The target is an endoplasmic reticulum aminopeptidase 1-like protein from Euteleosteomorpha.

Target sequence: MKTQDLPDVVVSVSKNPHGYQLAWDFLRANWHTMIKKFDLGSSTISYLVTGVTNQYSTREMLDEVRSFFGSLTEETGSEMRCILQAYETIEDNIRWMDKNLPLLQAWLDKRNRRVSHEDL

Starting nanobody, numbered sequentially along the chain: DVQLVESGGGLVQPGGSLRLSCAASGDTSNILIMGWYRQAPGKQRELVATILDEEFVNYADSVKGRFTISRDNAKNTVYLQMNSLRPEDTAVYYCNAFSKGPNGLVDSYWGQGTLVTVSS

This is the structural model for those sequences.
Amino acid sequence: MKTQDLPDVVVSVSKNPHGYQLAWDFLRANWHTMIKKFDLGSSTISYLVTGVTNQYSTREMLDEVRSFFGSLTEETGSEMRCILQAYETIEDNIRWMDKNLPLLQAWLDKRNRRVSHEDL
Amino acid sequence: DVQLVESGGGLVQPGGSLRLSCAASGDTSNILIMGWYRQAPGKQRELVATILDEEFVNYADSVKGRFTISRDNAKNTVYLQMNSLRPEDTAVYYCNAFSKGPNGLVDSYWGQGTLVTVSS
């Protein structure tokens, strides 16, 4: 695998519903290696951070993301604007889920009652 | 589609070593990340190690320093060298791969599992 393909590989895995915890864990484990290979302020690192985290929608994942990036130093990325934007995006996703998940659940519950009655 | 076949499991005494192998076949040209998971009886499946290439790896904290993941891209085979084995490493070990399909979507594939038992 070519080094230039690495961000696309990790981001592609993160788009699979079964892959985004793996992609996050992989980003964390290899963060310092990656920032040495790519310039810290590069669009490549920004693409990686955004691509891995932008689908997260739970408080637990927000806390993990804040804990990791909040532990970084200035030299290892603590001041990056893409990280602050990632927090805001996840917070927006959480708010969306809080508003819409009960409606989706009610719709699914109603559908399941019809399916059981009709004997699929 | 990608097929994964594990081998190398068995019974070993505490402190011993085993080497697991996982051979990938089928549509292997777009395999992105490979790894090992394990599932002990009555527990959830957990990550053990993942690899993109020799430079980019991730390990569960419980196995760091004892287990080593490696990959032979020419043979589409991933290995897990397990040293200093403990009874708590007893589990079925599963090989996993994420691969990009012809539709551009990333899918996850699993092997059948290989049993590792660490007991005196």

The structures and binding outcomes that follow are all predicted, and none has been measured.

What happens when the binder's CDR1 takes the mutation I33V? It is expected to hurt, so the starting nanobody remains the working design. I33 lies against the target's V13 and L22, and valine offers similar nonpolar chemistry with one carbon fewer. The variant cannot be placed reliably on the target, but a reasonable inference is that this patch needs isoleucine's reach.

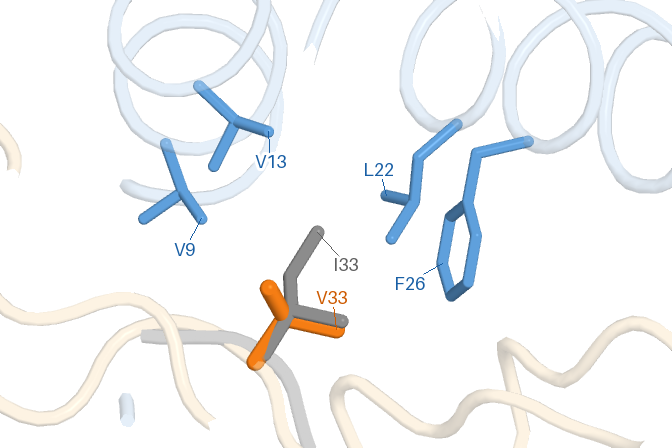
The binder's I33V beside target V9, V13, L22 and F26, with the old side chain gray, the new one orange and target residues blue. Each close-up shows one of several predicted models, with close polar atoms joined by dashes; only those that persist from model to model count as bonds in the text.

How does the binder fare with V57T in CDR2 and V106L in CDR3? Predicted binding is greatly reduced, and neither is kept. V57 makes a backbone hydrogen bond to the target's N30, while V106 touches S12 and bonds through its backbone to N16. Both new residues could in principle preserve such bonds. With no trustworthy model of the complex, the contacts cannot explain the loss.

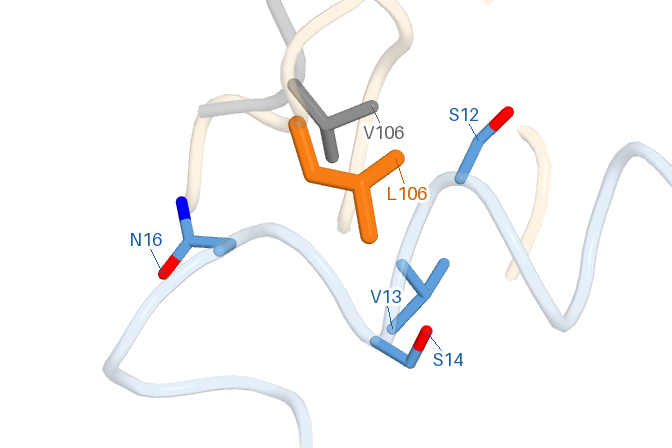
V106L, laid onto the earlier pose, with target S12, V13, S14 and N16.

What about I51L and L52V, side by side in CDR2? This variant is predicted to bind more weakly and is dropped. The binder's I51 only grazes the target's F26, whereas L52 nestles among M1, L6, V9 and F26. A shorter valine may underfill that hydrophobic site, though the variant's placement is uncertain and I51L could contribute.

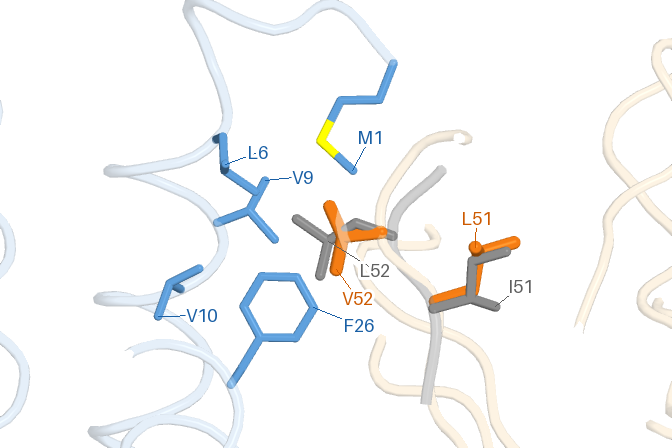
L52V and I51L with target M1, L6, V9, V10 and F26.

Suppose the binder takes I33E, I51L and F56Y together? It is far less likely to bind, by the model, and all are discarded. Glutamate brings a charge to the position facing the target's nonpolar V13 and L22. Tyrosine adds a hydroxyl to a ring surrounded by the target's L6, F26, N30, T33, M34 and K37. Either could be costly to bury, but no dependable structure emerges to separate their effects from that of I51L.

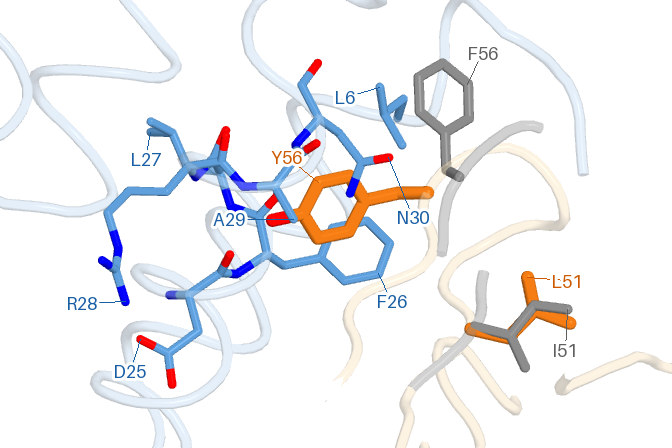
F56Y and I51L, laid onto the earlier pose, with target L6, F26, A29 and N30.

What do L52F, F56M and F98Y do as a set? They are predicted to be strongly deleterious, and the working design stands. The binder gains a ring at 52, trades one for a flexible chain at 56, and adds a hydroxyl at 98, which faces the target's V13, N16, H18, G19 and L22. So much changes, with no credible docked arrangement to inspect, that no single mutation can take the blame.

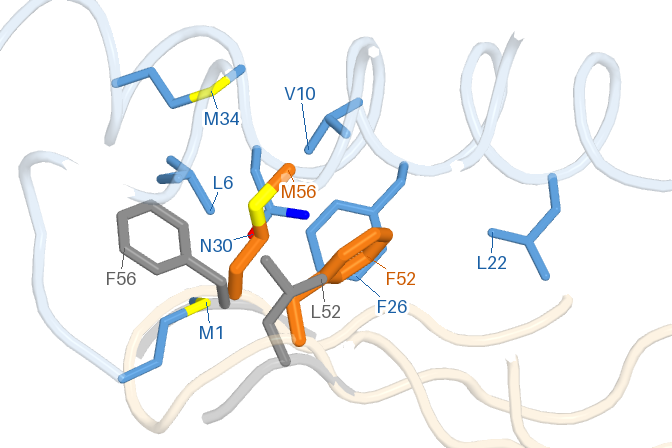
F56M and L52F, laid onto the earlier pose, with target L6, V10, L22, F26 and M34.

And F98W alone, in CDR3? Predicted binding is improved, and W98 enters the working design. Like phenylalanine, tryptophan rests on the target's V13 and the loop residues N16, H18 and G19, although contact with L22 drops out in this model. It gains no new partner, so the benefit may come from a broader ring covering the same loop more fully.

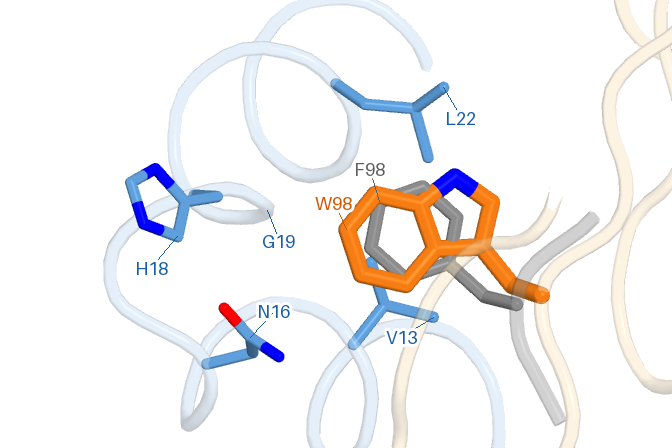
F98W with target V13, N16, H18, G19 and L22.

Where do D53N and N58L, both in CDR2, take the design? The pair is expected to help, and both are carried forward. The binder's D53 scarcely reaches the target's M1, while N53 hydrogen-bonds to its backbone; unlike a charged aspartate, asparagine can donate such a bond. At 58, contact moves from the target's A29 to D25 and F26, where leucine can lie along the helix. Either change could account for the gain.

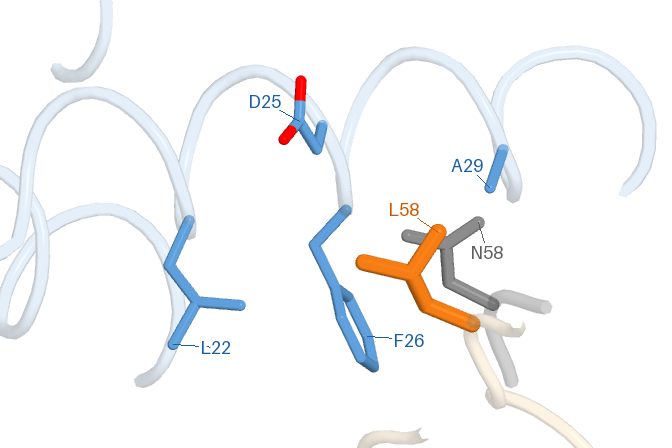
N58L with target L22, D25, F26 and A29.

Does G101R in CDR3 make a difference? It is predicted to be neutral and is not adopted. Neither glycine nor arginine holds a lasting contact with the target, so the added charge appears to have no partner.

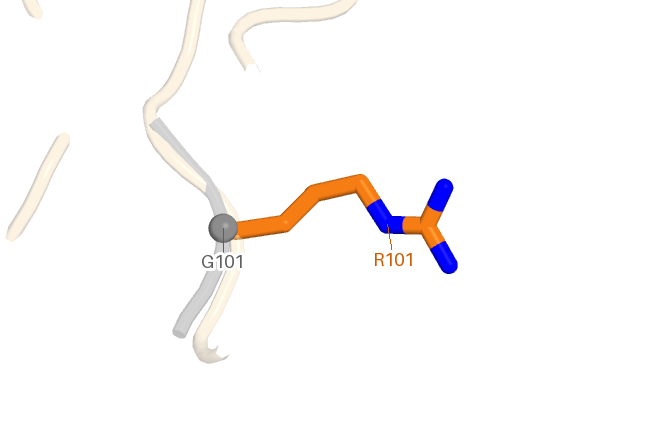
G101R, with no target residue close enough to be drawn.

What does S108D do, further along the same loop? Predicted binding is essentially unchanged, so S108 stays. Serine has no stable contact, while aspartate forms a hydrogen bond with the target's H18. A bond at the edge of an interface may only replace those both partners already make with water.

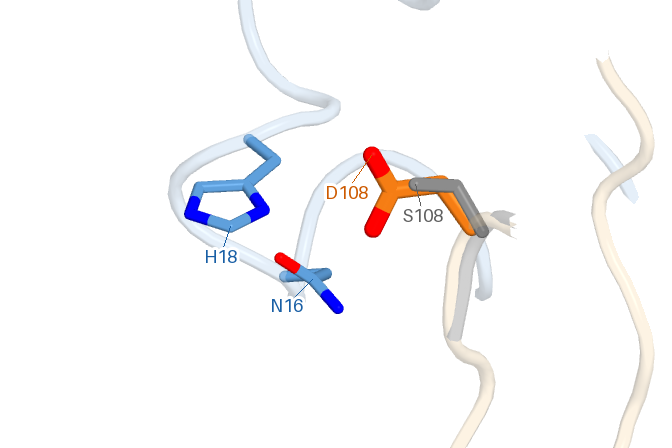
S108D with target N16 and H18.

How are I31L in CDR1 and F56R in CDR2 received? The variant is predicted to bind much more weakly and is set aside. The binder's I31 merely brushes the target's M1, but F56 sits among T3, L6, F26, N30, T33 and M34. Putting a charge into that largely nonpolar site is the likelier problem, though the mutations come together and the complex is not modelled reliably.

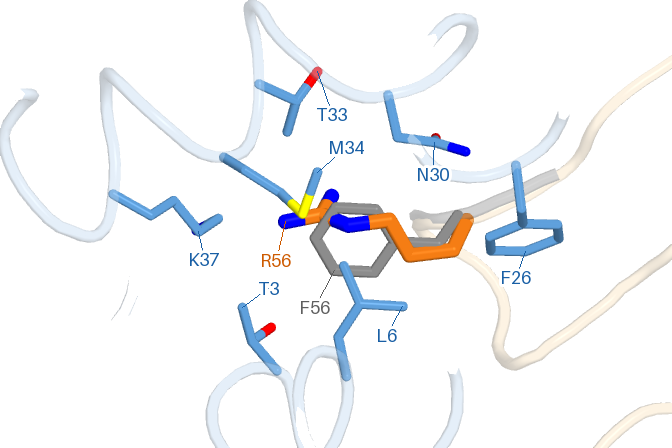
F56R, laid onto the earlier pose, with target L6, F26, N30, M34 and K37.

What follows from combining L52F, V57T and K100R? The binder is more likely to bind, by the model, and this round supplies the new working design. F52 keeps the target's L6 and F26 and exchanges M1 and V9 for V10 and L22, suggesting that the ring reaches further between the helices. R100 forms a salt bridge with the target's D8, where lysine had no steady partner. T57 loses the backbone bond to N30 and only skims that residue. Elsewhere, the binder's N53 gains a hydrogen bond to the target's T3, and its T50 leaves F26.

The credit cannot be divided. L52F and V57T each appeared earlier in a set that scored poorly, which shows how little a group's outcome says about each member.

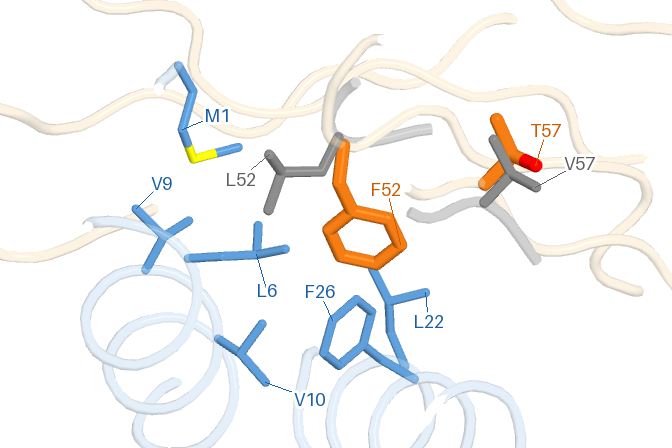
L52F and V57T with target L6, V9, V10, L22 and F26.

What if the binder's position 58 shrinks, through L58V? Predicted binding is about the same, and leucine is retained. Valine keeps the target's D25 and adds F26, while the binder's F56 touches K37 and T57 regains the backbone bond to N30. These additions bring no clear advantage, and either aliphatic side chain seems to serve.

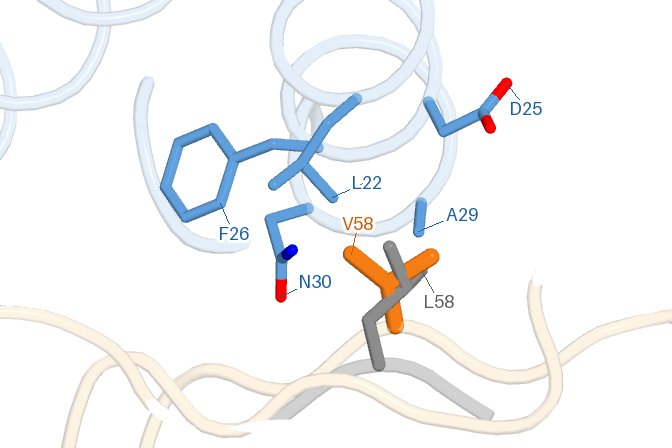
L58V with target L22, D25, F26 and A29.

How does the design respond to F52H, R100H and D107F? They are expected to hurt badly, and none is kept. H52 bonds to the backbone of the target's Q4 and touches L6, V9 and F26, but gives up V10 and L22. H100 loses the salt bridge to D8, and F107 loses aspartate's hydrogen bond to N16. The binder's N53 and E55 also release the target's T3. A polar ring in the hydrophobic site and the missing charge pair are both plausible causes.

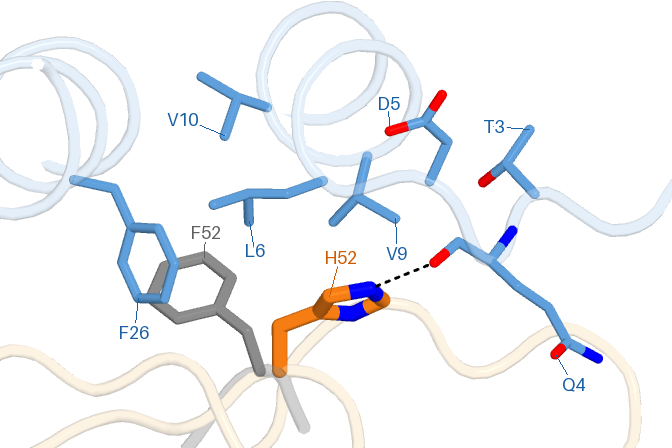
F52H with target Q4, L6, V9, V10 and F26.

What if leucine and phenylalanine trade places, with F56L and L58F? The swap is predicted to be deleterious and is rejected. L56 touches the same target residues as F56, and F58 adds F26 and A29 to D25. However, the binder's F52 moves from the target's V10 and L22 toward M1 and K2, and E55 loses its salt bridge with K37. The swap may help one spot at the expense of the whole loop's fit.

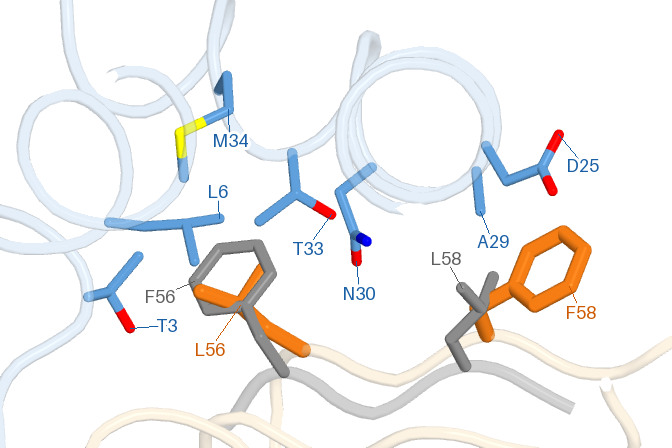
F56L and L58F with target L6, D25, A29, N30, T33 and M34.

What is the effect of D107S in CDR3? It is predicted to be neutral, and D107 remains. Aspartate's hydrogen bond to the target's N16 gives way to a glancing contact from serine, so that bond appears to be worth little.

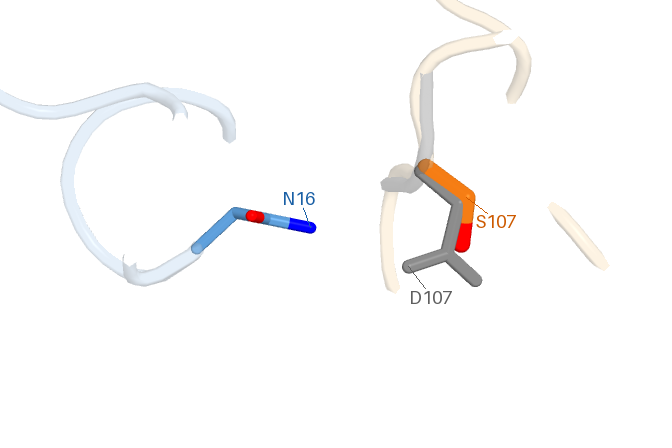
D107S with target N16.

How do F56W, L58Q and V106T perform together? Predicted binding is reduced, and the working design is unaltered. W56 keeps phenylalanine's neighbors, reaches the target's K37 and hydrogen-bonds to T3. Q58 adds F26 and A29, and T106 adds a hydrogen bond to S12. Yet the binder's F52 loses the target's V10, L22 and F26, turning toward M1 and K2. The new polar contacts seem not to repay that lost hydrophobic burial.

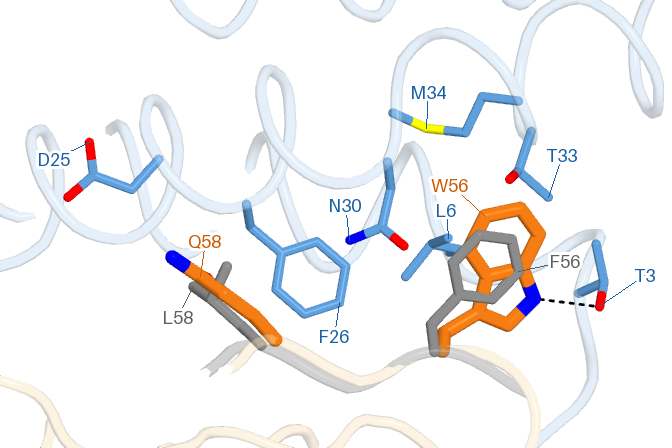
F56W and L58Q with target T3, L6, D25, F26, N30 and M34.

What comes of F52I with G101T? This binder is less likely to bind, by the model, and is passed over. I52 touches the target's L6, V9 and F26 but falls short of V10 and L22. The binder's N53 loses its bond to T3 and F56 loses M34, although R100 gains a bond to S12. Since position 101 still has no steady contact, the missing ring at 52 is the likelier cause.

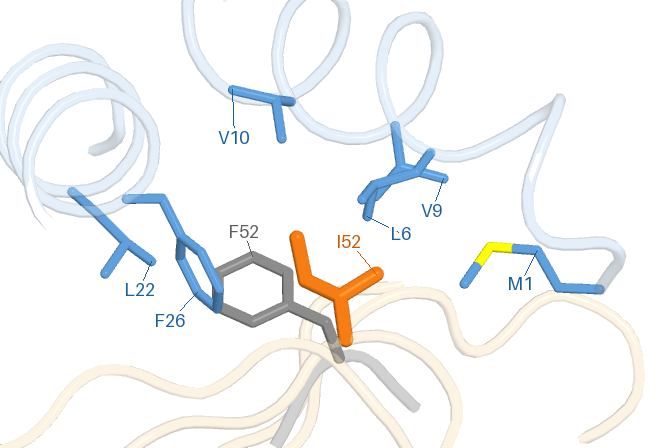
F52I with target L6, V9, V10, L22 and F26.

What happens if F52L, N53D and L58N restore these starting residues? The result is predicted to bind far more weakly, so the reversions are not kept. The binder shifts on the target. L52 leaves the hydrophobic site for the target's M1 and T3, and D53 loses asparagine's hydrogen bonds to those residues. N58 moves from D25 to N30 and bonds to the backbone of A29. The original residues together apparently fail to hold CDR2 in place in this background.

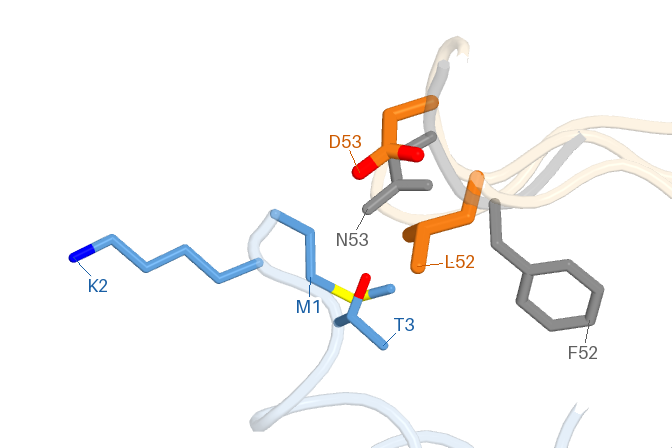
F52L and N53D with target M1, K2 and T3, the old binder laid onto the new pose.

And what of L58N paired with R100K? Predicted binding is sharply reduced, and both are discarded. N58 still touches the target's D25 and adds A29, but K100 has no stable contact, so the salt bridge to D8 is gone despite the conserved charge. The binder's F52 again loses the target's V10 and L22, and N53 loses its bond to T3. At least one of L58 and R100 seems to support the wider interface.

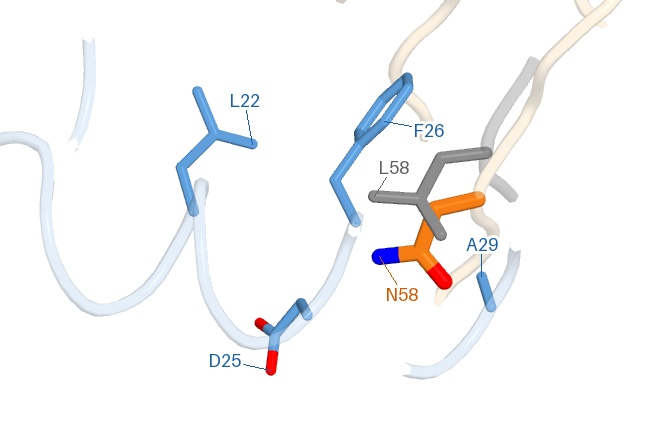
L58N with target L22, D25, F26 and A29.

The best design overall is the working design from round 11, carrying L52F, D53N, V57T, N58L, F98W and K100R. It is predicted to bind much more tightly than the starting nanobody, and its interface is modelled with confidence.

Final sequence: DVQLVESGGGLVQPGGSLRLSCAASGDTSNILIMGWYRQAPGKQRELVATIFNEEFTLYADSVKGRFTISRDNAKNTVYLQMNSLRPEDTAVYYCNAWSRGPNGLVDSYWGQGTLVTVSS

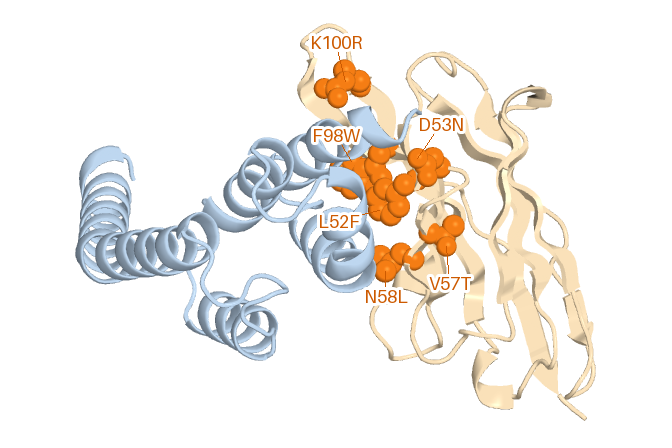
The whole final complex, with the target pale blue, the binder pale orange and the side chains that differ from the start as orange spheres.

So what does this target want from a binder? The predictions favor a hydrophobic center built on two CDR2 phenylalanines: F52 against the target's L6, V10, L22 and F26, and F56 against L6, F26, M34 and their neighbors. Every variant replacing F56 fares worse, though each carries other mutations too. In CDR3 they favor tryptophan at 98, covering the target's V13 and the loop from N16 to G19. Isoleucine is preferred to valine at binder position 33, and leucine or valine suits 58.

Around that center, the favored design has N53 bonding to the target's M1 and T3, R100 pairing with D8, E55 pairing with K37, and the backbone of V106 bonding to N16. Binder positions 101, 107 and 108 are indifferent to the single mutations tried. The predictions argue against charges at 33 or 56, against asparagine at 58, and against gaining peripheral contacts at the cost of drawing F52 away from the target's V10 and L22.